Designing a minibinder for tubulin-specific chaperone A

The binder covers a helical face of tubulin-specific chaperone A from Parachela. One stretch of this surface runs from valine and leucine side chains through a pair of arginines to a polar patch of glutamates, serine and tyrosine. A neighbouring stretch offers two methionines, flanked by a glutamate on one side and an asparagine and an arginine on the other.

Target sequence: MADPRLRNLKVKTGVVKRLYREKISYEKELEKERQKLTSMRQKGEDEYRVKKQEEVVQECLMMIPNCKIRLNNSWTDLKTSVEAEPGFSNTEEYQEAKKVLNEVEPNLR

Starting binder, 66 residues: QISALGYLYFQTRRYVRRMPDPEARERALDELDRMVEDEPEYSDEGIRELARRLIAEARRVVRAAQ

Predicted complex (target, then binder):
Amino acid sequence: MADPRLRNLKVKTGVVKRLYREKISYEKELEKERQKLTSMRQKGEDEYRVKKQEEVVQECLMMIPNCKIRLNNSWTDLKTSVEAEPGFSNTEEYQEAKKVLNEVEPNLR
Amino acid sequence: QISALGYLYFQTRRYVRRMPDPEARERALDELDRMVEDEPEYSDEGIRELARRLIAEARRVVRAAQ
Repeated sequence: MADPRLRNLKVKTGVVKRLYREKISYEKELEKERQKLTSMRQKGEDEYRVKKQEEVVQECLMMIPNCKIRLNNSWTDLKTSVEAEPGFSNTEEYQEAKKVLNEVEPNLR
Repeated sequence: QISALGYLYFQTRRYVRRMPDPEARERALDELDRMVEDEPEYSDEGIRELARRLIAEARRVVRAAQ
């Protein structure tokens, strides 16, 4: 039966990875959807279609700061758990957690 | 800043609207199920139940559109 502390590290690592992917995905989507909105306005597209596209862009603009906050919180929580469990330094779970912490840290902004 | 349920609501709308591939939509909704079980924002059982219902509703919409 796996140690609950190791499972906890694995779960928290997954949360950080998911939030990191989500943040990047929203950032890419925002760029795409802004370009689409600009094109629609230049073409004089229907008022309702433009308004619908504006809502998509606004959703991205609102969601990115929320992803950042959640990513920061999950990263900090994982970091605290890693620091509390130095005895697991030989485990795959611990090493993966450290790898993810390092990979994500530059993008917490 | 939006609530845990608000965040989830916008995520389900994004997946229903943005992902044309039915399998990708199902996988994305499965990831949201994991989020609800794993993240502290959803640890309150009342909130968790509402979050599960939201995802289930989004899944029904996705399947009905297929």

All structures and outcomes here are model predictions, and experiments could show something different. Each trial makes substitutions in the binder and is compared with the template, the best design up to that point.

Trial 1. R14L and E39W replace two charged residues. In the binder's first helix, Arg14 hydrogen-bonds to target Ser25, lies against Tyr26 and forms a salt bridge with Glu29. The binder's loop residue Glu39 rests on target Val15 and pairs with target Arg18. The combination is likely a major setback for predicted binding. The model finds no reliable placement for the variant. Neither new side chain can form a salt bridge, a plausible cause, though their separate costs are unknown.

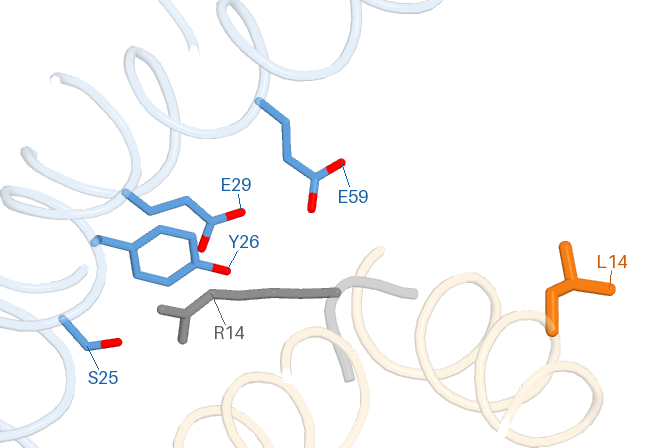
R14L laid onto the template's pose near target Ser25, Tyr26 and Glu29, with the old side chain gray, the new one orange and target residues blue. In every panel, a dashed line is a polar contact in that particular model; the text goes by what most predictions agree on, which may be fewer bonds.

Trial 2. A4I and E31L accompany E39W. Binder Ala4 only grazes target Arg70, and Glu31, in the second helix, lies at the fringe of target Arg18 and Arg21. Glu39 has its contacts with target Val15 and Arg18. In the prediction, this mutant looks like a long step backward. No dependable complex emerges. Removing acidic groups beside the target's arginines may be costly, and tryptophan may be too bulky, but neither effect is isolated.

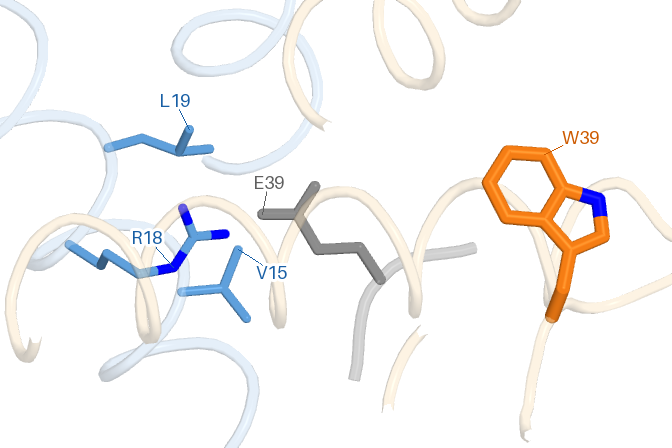
E39W laid onto the template's pose beside target Val15, Arg18 and Leu19.

Trial 3. F10L, R14K and G46E are tried together. Binder Phe10 lies against target Glu59, Met62 and Met63, Arg14 engages Ser25, Tyr26 and Glu29, and Gly46, in the third helix, has no lasting contact. With these installed, the binder is expected to prove far inferior. Its position on the target becomes uncertain. Lysine keeps the charge but lacks arginine's flat, branched hydrogen-bonding group, which may matter, although either companion could contribute.

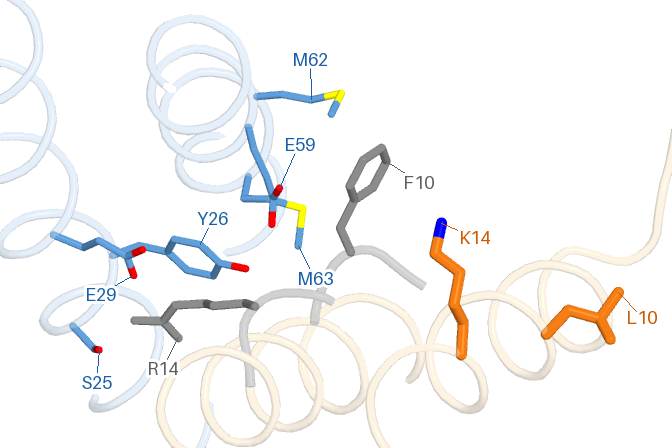
F10L and R14K laid onto the template's pose near target Ser25, Tyr26, Glu29, Glu59, Met62 and Met63.

Trial 4. F10Y, E31N and E41Q alter binder Phe10, which covers the target's methionine pair, Glu31, at the edge of target Arg18 and Arg21, and Glu41, a loop residue salt-bridged to target Arg70. The set is likely a severe setback for modelled binding. The variant cannot be placed with confidence. It loses negative charge opposite the target's arginines and adds a hydroxyl near a hydrophobic patch, and either might be responsible.

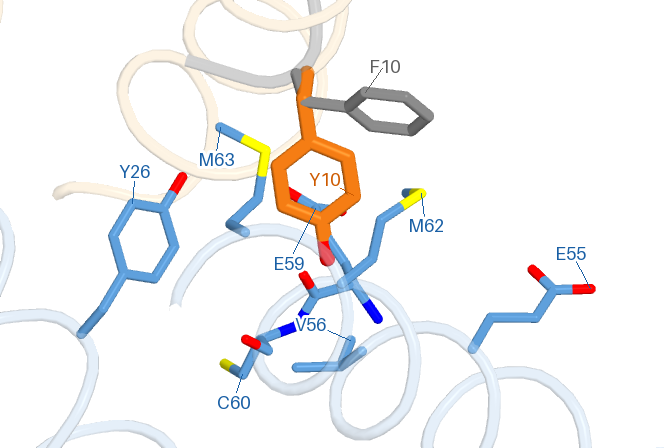
F10Y laid onto the template's pose among target Tyr26, Glu59, Met62 and Met63.

Trial 5. G6E changes a glycine in the binder's first helix that has no consistent contact with the target. The mutant looks like an improvement in predicted binding and becomes the template. Glu6 makes no regular contact either, so the interface does not explain the gain. Glutamate favors a helix more than glycine does, and its charge suits a helix's amino-terminal end, so it may steady the segment that presents binder Tyr7, Phe10 and Gln11.

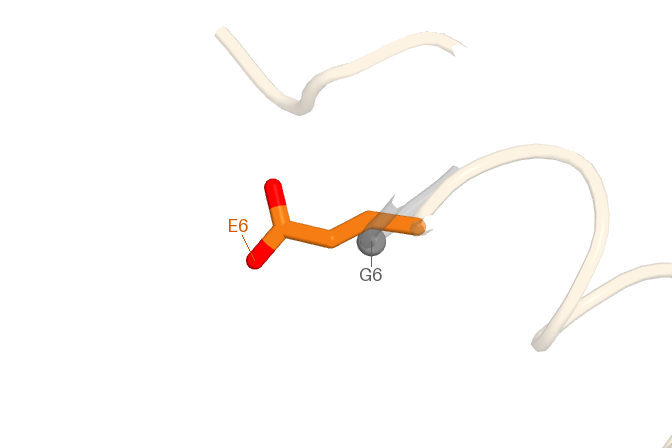
G6E, with no target residue close enough to be drawn.

Trial 6. F10Y and Q11Y put tyrosines side by side in the first helix. Binder Phe10 contacts the target's methionine patch, while Gln11 hydrogen-bonds to target Glu22 and Tyr26 and leans on the latter. With both installed, the binder is predicted to prove much poorer. No trustworthy pose results. The larger side chains may crowd the middle of the interface. F10Y has now appeared in two unfavorable combinations, but never alone.

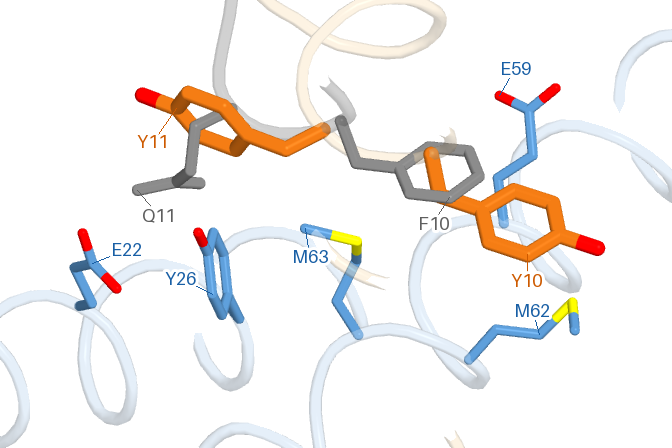
F10Y and Q11Y near target Glu22, Tyr26, Glu59, Met62 and Met63.

Trial 7. I2E, Y15R and E39F touch three parts of the binder. Ile2, in the amino-terminal loop, rests on target Asn66 and makes backbone hydrogen bonds to Asn66 and Arg70. Binder Tyr15 brushes target Glu22, and Glu39 meets target Val15 and Arg18. The trio is likely a large setback for computed binding. The model settles on no convincing arrangement. A charge in place of isoleucine could unseat the terminus, and phenylalanine cannot keep the Glu39 salt bridge, but the causes are entangled.

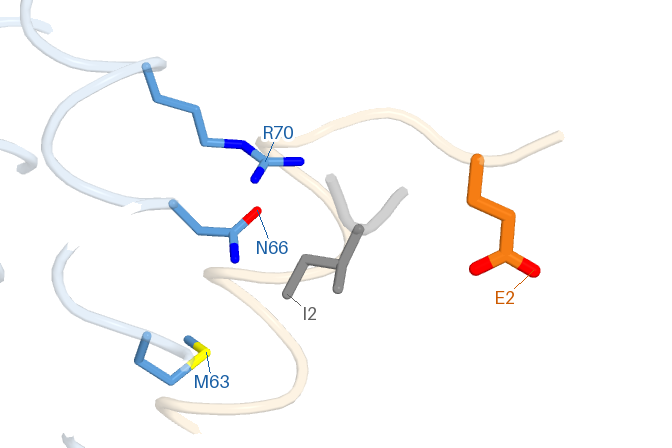
I2E laid onto the template's pose beside target Met63, Asn66 and Arg70.

Trial 8. S3Y replaces a serine in the binder's amino-terminal loop whose backbone hydrogen-bonds to target Arg70. As modelled, the mutant looks like a big step backward. It has no well-defined binding position. Tyrosine could in principle keep a backbone bond, so the trouble may be bulk or a changed loop shape. Serine just ahead of a helix also often caps it, which tyrosine does poorly.

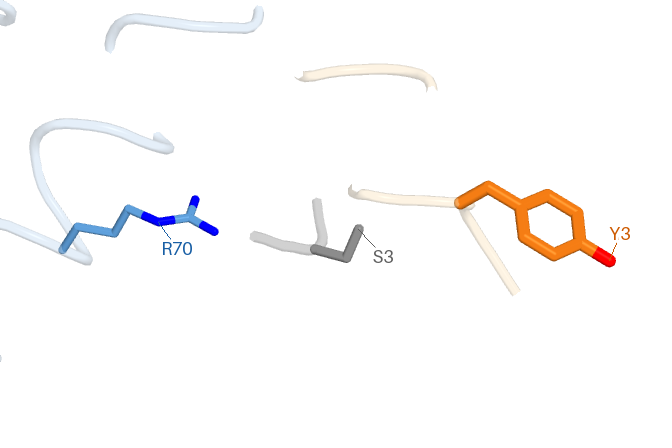
S3Y laid onto the template's pose next to target Arg70.

Trial 9. R14Y replaces the binder arginine that hydrogen-bonds to target Ser25, lies along Tyr26 and pairs with Glu29. With it installed, the binder is expected to prove markedly inferior. Confidence in the complex is lost. This single substitution isolates the position: an aromatic ring with a hydroxyl does not stand in for arginine. The leucine and lysine variants are consistent with a site that needs charge, reach and hydrogen bonding together.

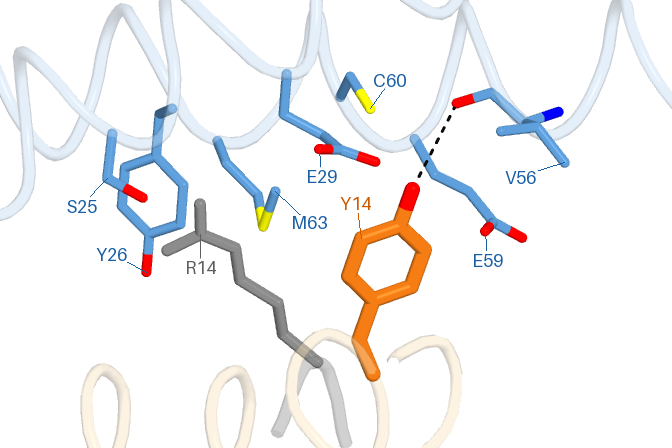
R14Y near target Ser25, Tyr26, Glu29 and Glu59.

Trial 10. Y7I, Q11N and R18Y all lie in the first helix. Binder Tyr7 hydrogen-bonds to target Glu22 and also contacts Met63, Cys67 and Arg70. Binder Gln11 bonds to Glu22 and Tyr26, and binder Arg18 touches Val56 while forming salt bridges with Glu29 and Glu59. Together they are likely a major setback for predicted binding. Ile7 keeps only Met63 and Arg70, Asn11 retains the hydrogen bonds, and Tyr18 lies against target Glu29 and Glu33, bonding to the latter. Elsewhere, binder Ile2 gains Met62 and Phe10 trades Met62 for Tyr26, while backbone bonds from Ile2 to Asn66 and Ser3 to Arg70 disappear. The new contacts probably cannot repay the lost ring and salt bridges.

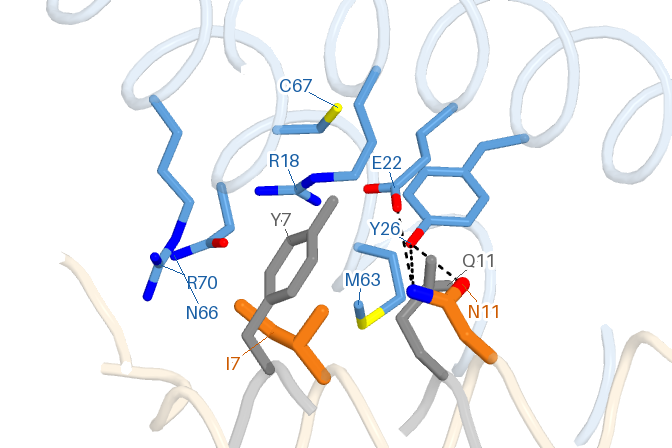
Y7I and Q11N among target Glu22, Tyr26, Met63, Cys67 and Arg70.

Trial 11. Q1L and M35Y act at separate edges of the interface. Binder Gln1 skims target Asn66 and Ile69, and Met35, in the second helix, rests on target Arg18. The double mutant looks like an improvement in the prediction and becomes the template. Leu1 settles against Asn66 and Ile69, and Tyr35 covers target Leu19 as well as Arg18. Binder Ile2 adds Met62, Tyr7 adds Asn66 and Arg14 pairs with Glu22, while Tyr7 and Gln11 give up their hydrogen bonds to Glu22, and Gln11 also its bond to Tyr26. Greater nonpolar burial may outweigh these losses, though the credit cannot be divided.

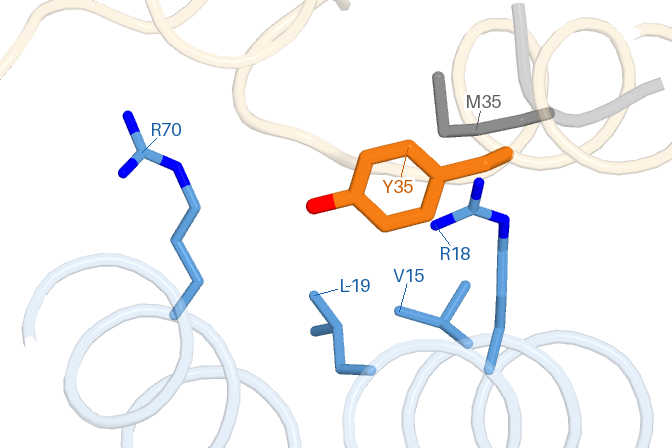
M35Y near target Val15, Arg18 and Leu19.

Trial 12. L1Q and Y7Q replace binder Leu1, which lies on target Asn66 and Ile69, and Tyr7, which spans target Met63, Asn66, Cys67 and Arg70. With both glutamines installed, the binder is predicted to prove far weaker. The model cannot locate it reliably on the target. Earlier templates held their pose with Gln1, so suspicion falls on Y7Q. As with isoleucine, the position loses a broad ring that seems suited to this patch.

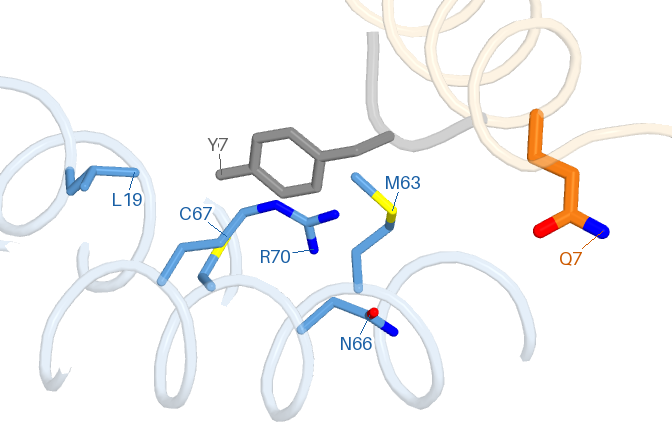
Y7Q laid onto the template's pose near target Met63, Asn66, Cys67 and Arg70.

Trial 13. E39M changes a binder loop residue that in this template only glances off target Val15 and Leu19. It is likely a wash for predicted binding, and the template stands. Met39 contacts target Arg70, as does binder Glu41, without evident benefit. Glu39 has no salt bridge left to lose here, which may be why its charge is dispensable.

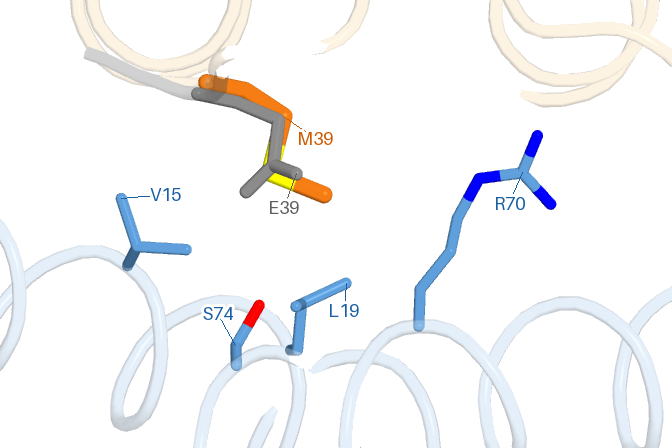
E39M near target Val15, Leu19, Arg70 and Ser74.

Trial 14. I2T and Q11R are combined. Binder Ile2 lies against target Met62 and Asn66, with backbone bonds to Asn66 and Arg70, and Gln11 now hydrogen-bonds to target Arg18. The mutant looks like a large step backward in modelled binding. No credible pose remains. Threonine offers less nonpolar surface to anchor the terminus, and arginine brings a long, positive side chain near target Arg18, so either may contribute.

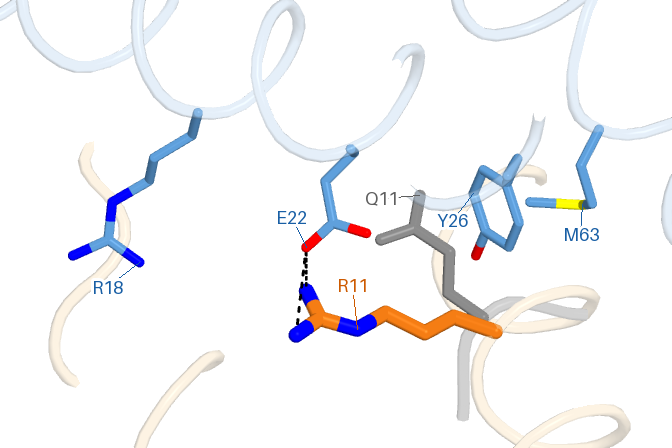
Q11R near target Arg18, Glu22, Tyr26 and Met63.

Trial 15. F10L, Y35N and E39M are made together. Binder Phe10 contacts target Glu59, Met62 and Met63, Tyr35 covers target Arg18 and Leu19, and Glu39 lightly touches Val15 and Leu19. With these installed, the binder is expected to prove superior, and it becomes the template. Leu10 keeps only Met63, Asn35 hydrogen-bonds to target Arg18, and Met39 settles onto Val15 and Leu19. Binder Gln11 regains its bond to Glu22, Glu31 closes on target Arg18 and Glu41 on Arg70, while Ile2 leaves Met62 and Ser3 loses its backbone bond. E39M alone was neutral, so the gain appears to need one or both companions. Perhaps the smaller Asn35 frees Leu19 for methionine. Leucine is evidently acceptable at position 10 in this setting, which hints that trial 3 suffered from its other substitutions.

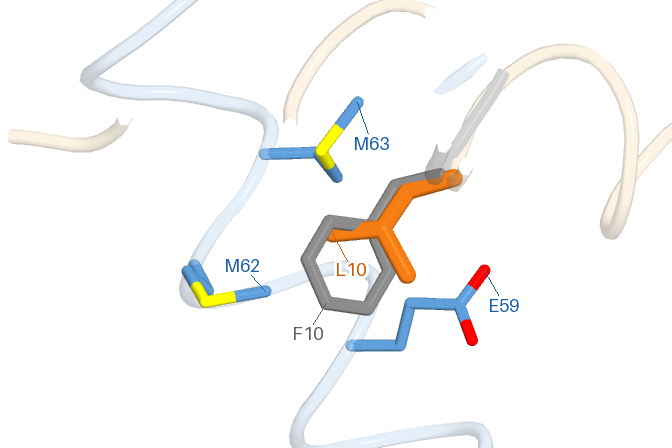
F10L beside target Glu59, Met62 and Met63.

Trial 16. Q11R and E31A replace binder Gln11, hydrogen-bonded to target Glu22, and Glu31, which lies against target Arg18 and forms a salt bridge with Arg21. The pair is likely a setback for predicted binding, and the template is kept. Arg11 pairs with Glu22 and touches Tyr26 and Met63, while Ala31 still meets target Arg18 but loses the bridge. Binder Tyr15 gains contact with Glu22, and Asn35 with target Arg18. The lost charge pair, or the cost of burying arginine, may outweigh these additions.

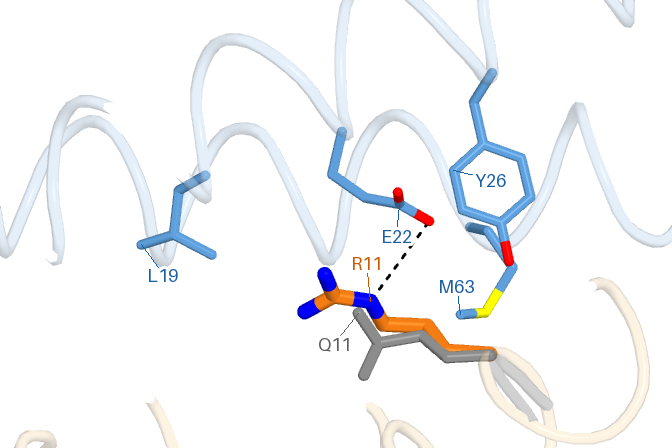
Q11R among target Leu19, Glu22, Tyr26 and Met63.

The best design overall comes from trial 15. It carries Q1L, G6E, F10L, M35N and E39M relative to the start, has a confidently modelled interface and is predicted to bind far better.

Final sequence: LISALEYLYLQTRRYVRRMPDPEARERALDELDRNVEDMPEYSDEGIRELARRLIAEARRVVRAAQ

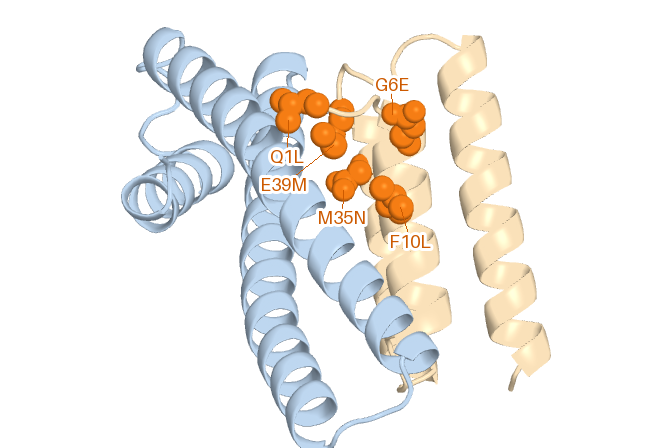
The final complex, with the target pale blue, the binder pale orange and side chains that differ from the start as orange spheres.

For this target, the predictions favor a first helix with tyrosine at position 7 over target Met63, Asn66, Cys67 and Arg70, a nonpolar residue such as leucine at 10 against Met63, and glutamine at 11 for Glu22. Binder Arg14 serves target Ser25, Tyr26 and Glu29, and binder Arg18 bridges Glu29 and Glu59. At the amino terminus, they favor nonpolar Leu1 and Ile2 beside target Asn66, a small residue at 3, and helix-forming glutamate over glycine at 6.

The target's arginines are met by polar and acidic partners: binder Glu31 for Arg21, Asn35 and Asp38 for Arg18, and Glu41 for Arg70. Methionine at 39 covers target Val15 and Leu19, though it helps only in combination. The clearest things to avoid are tyrosine at positions 3 and 14, each tested alone. Evidence from combined substitutions also argues against removing the ring at 7, making 2 polar, enlarging 10 or 11, placing an aromatic residue at 39, and stripping the charge from 31.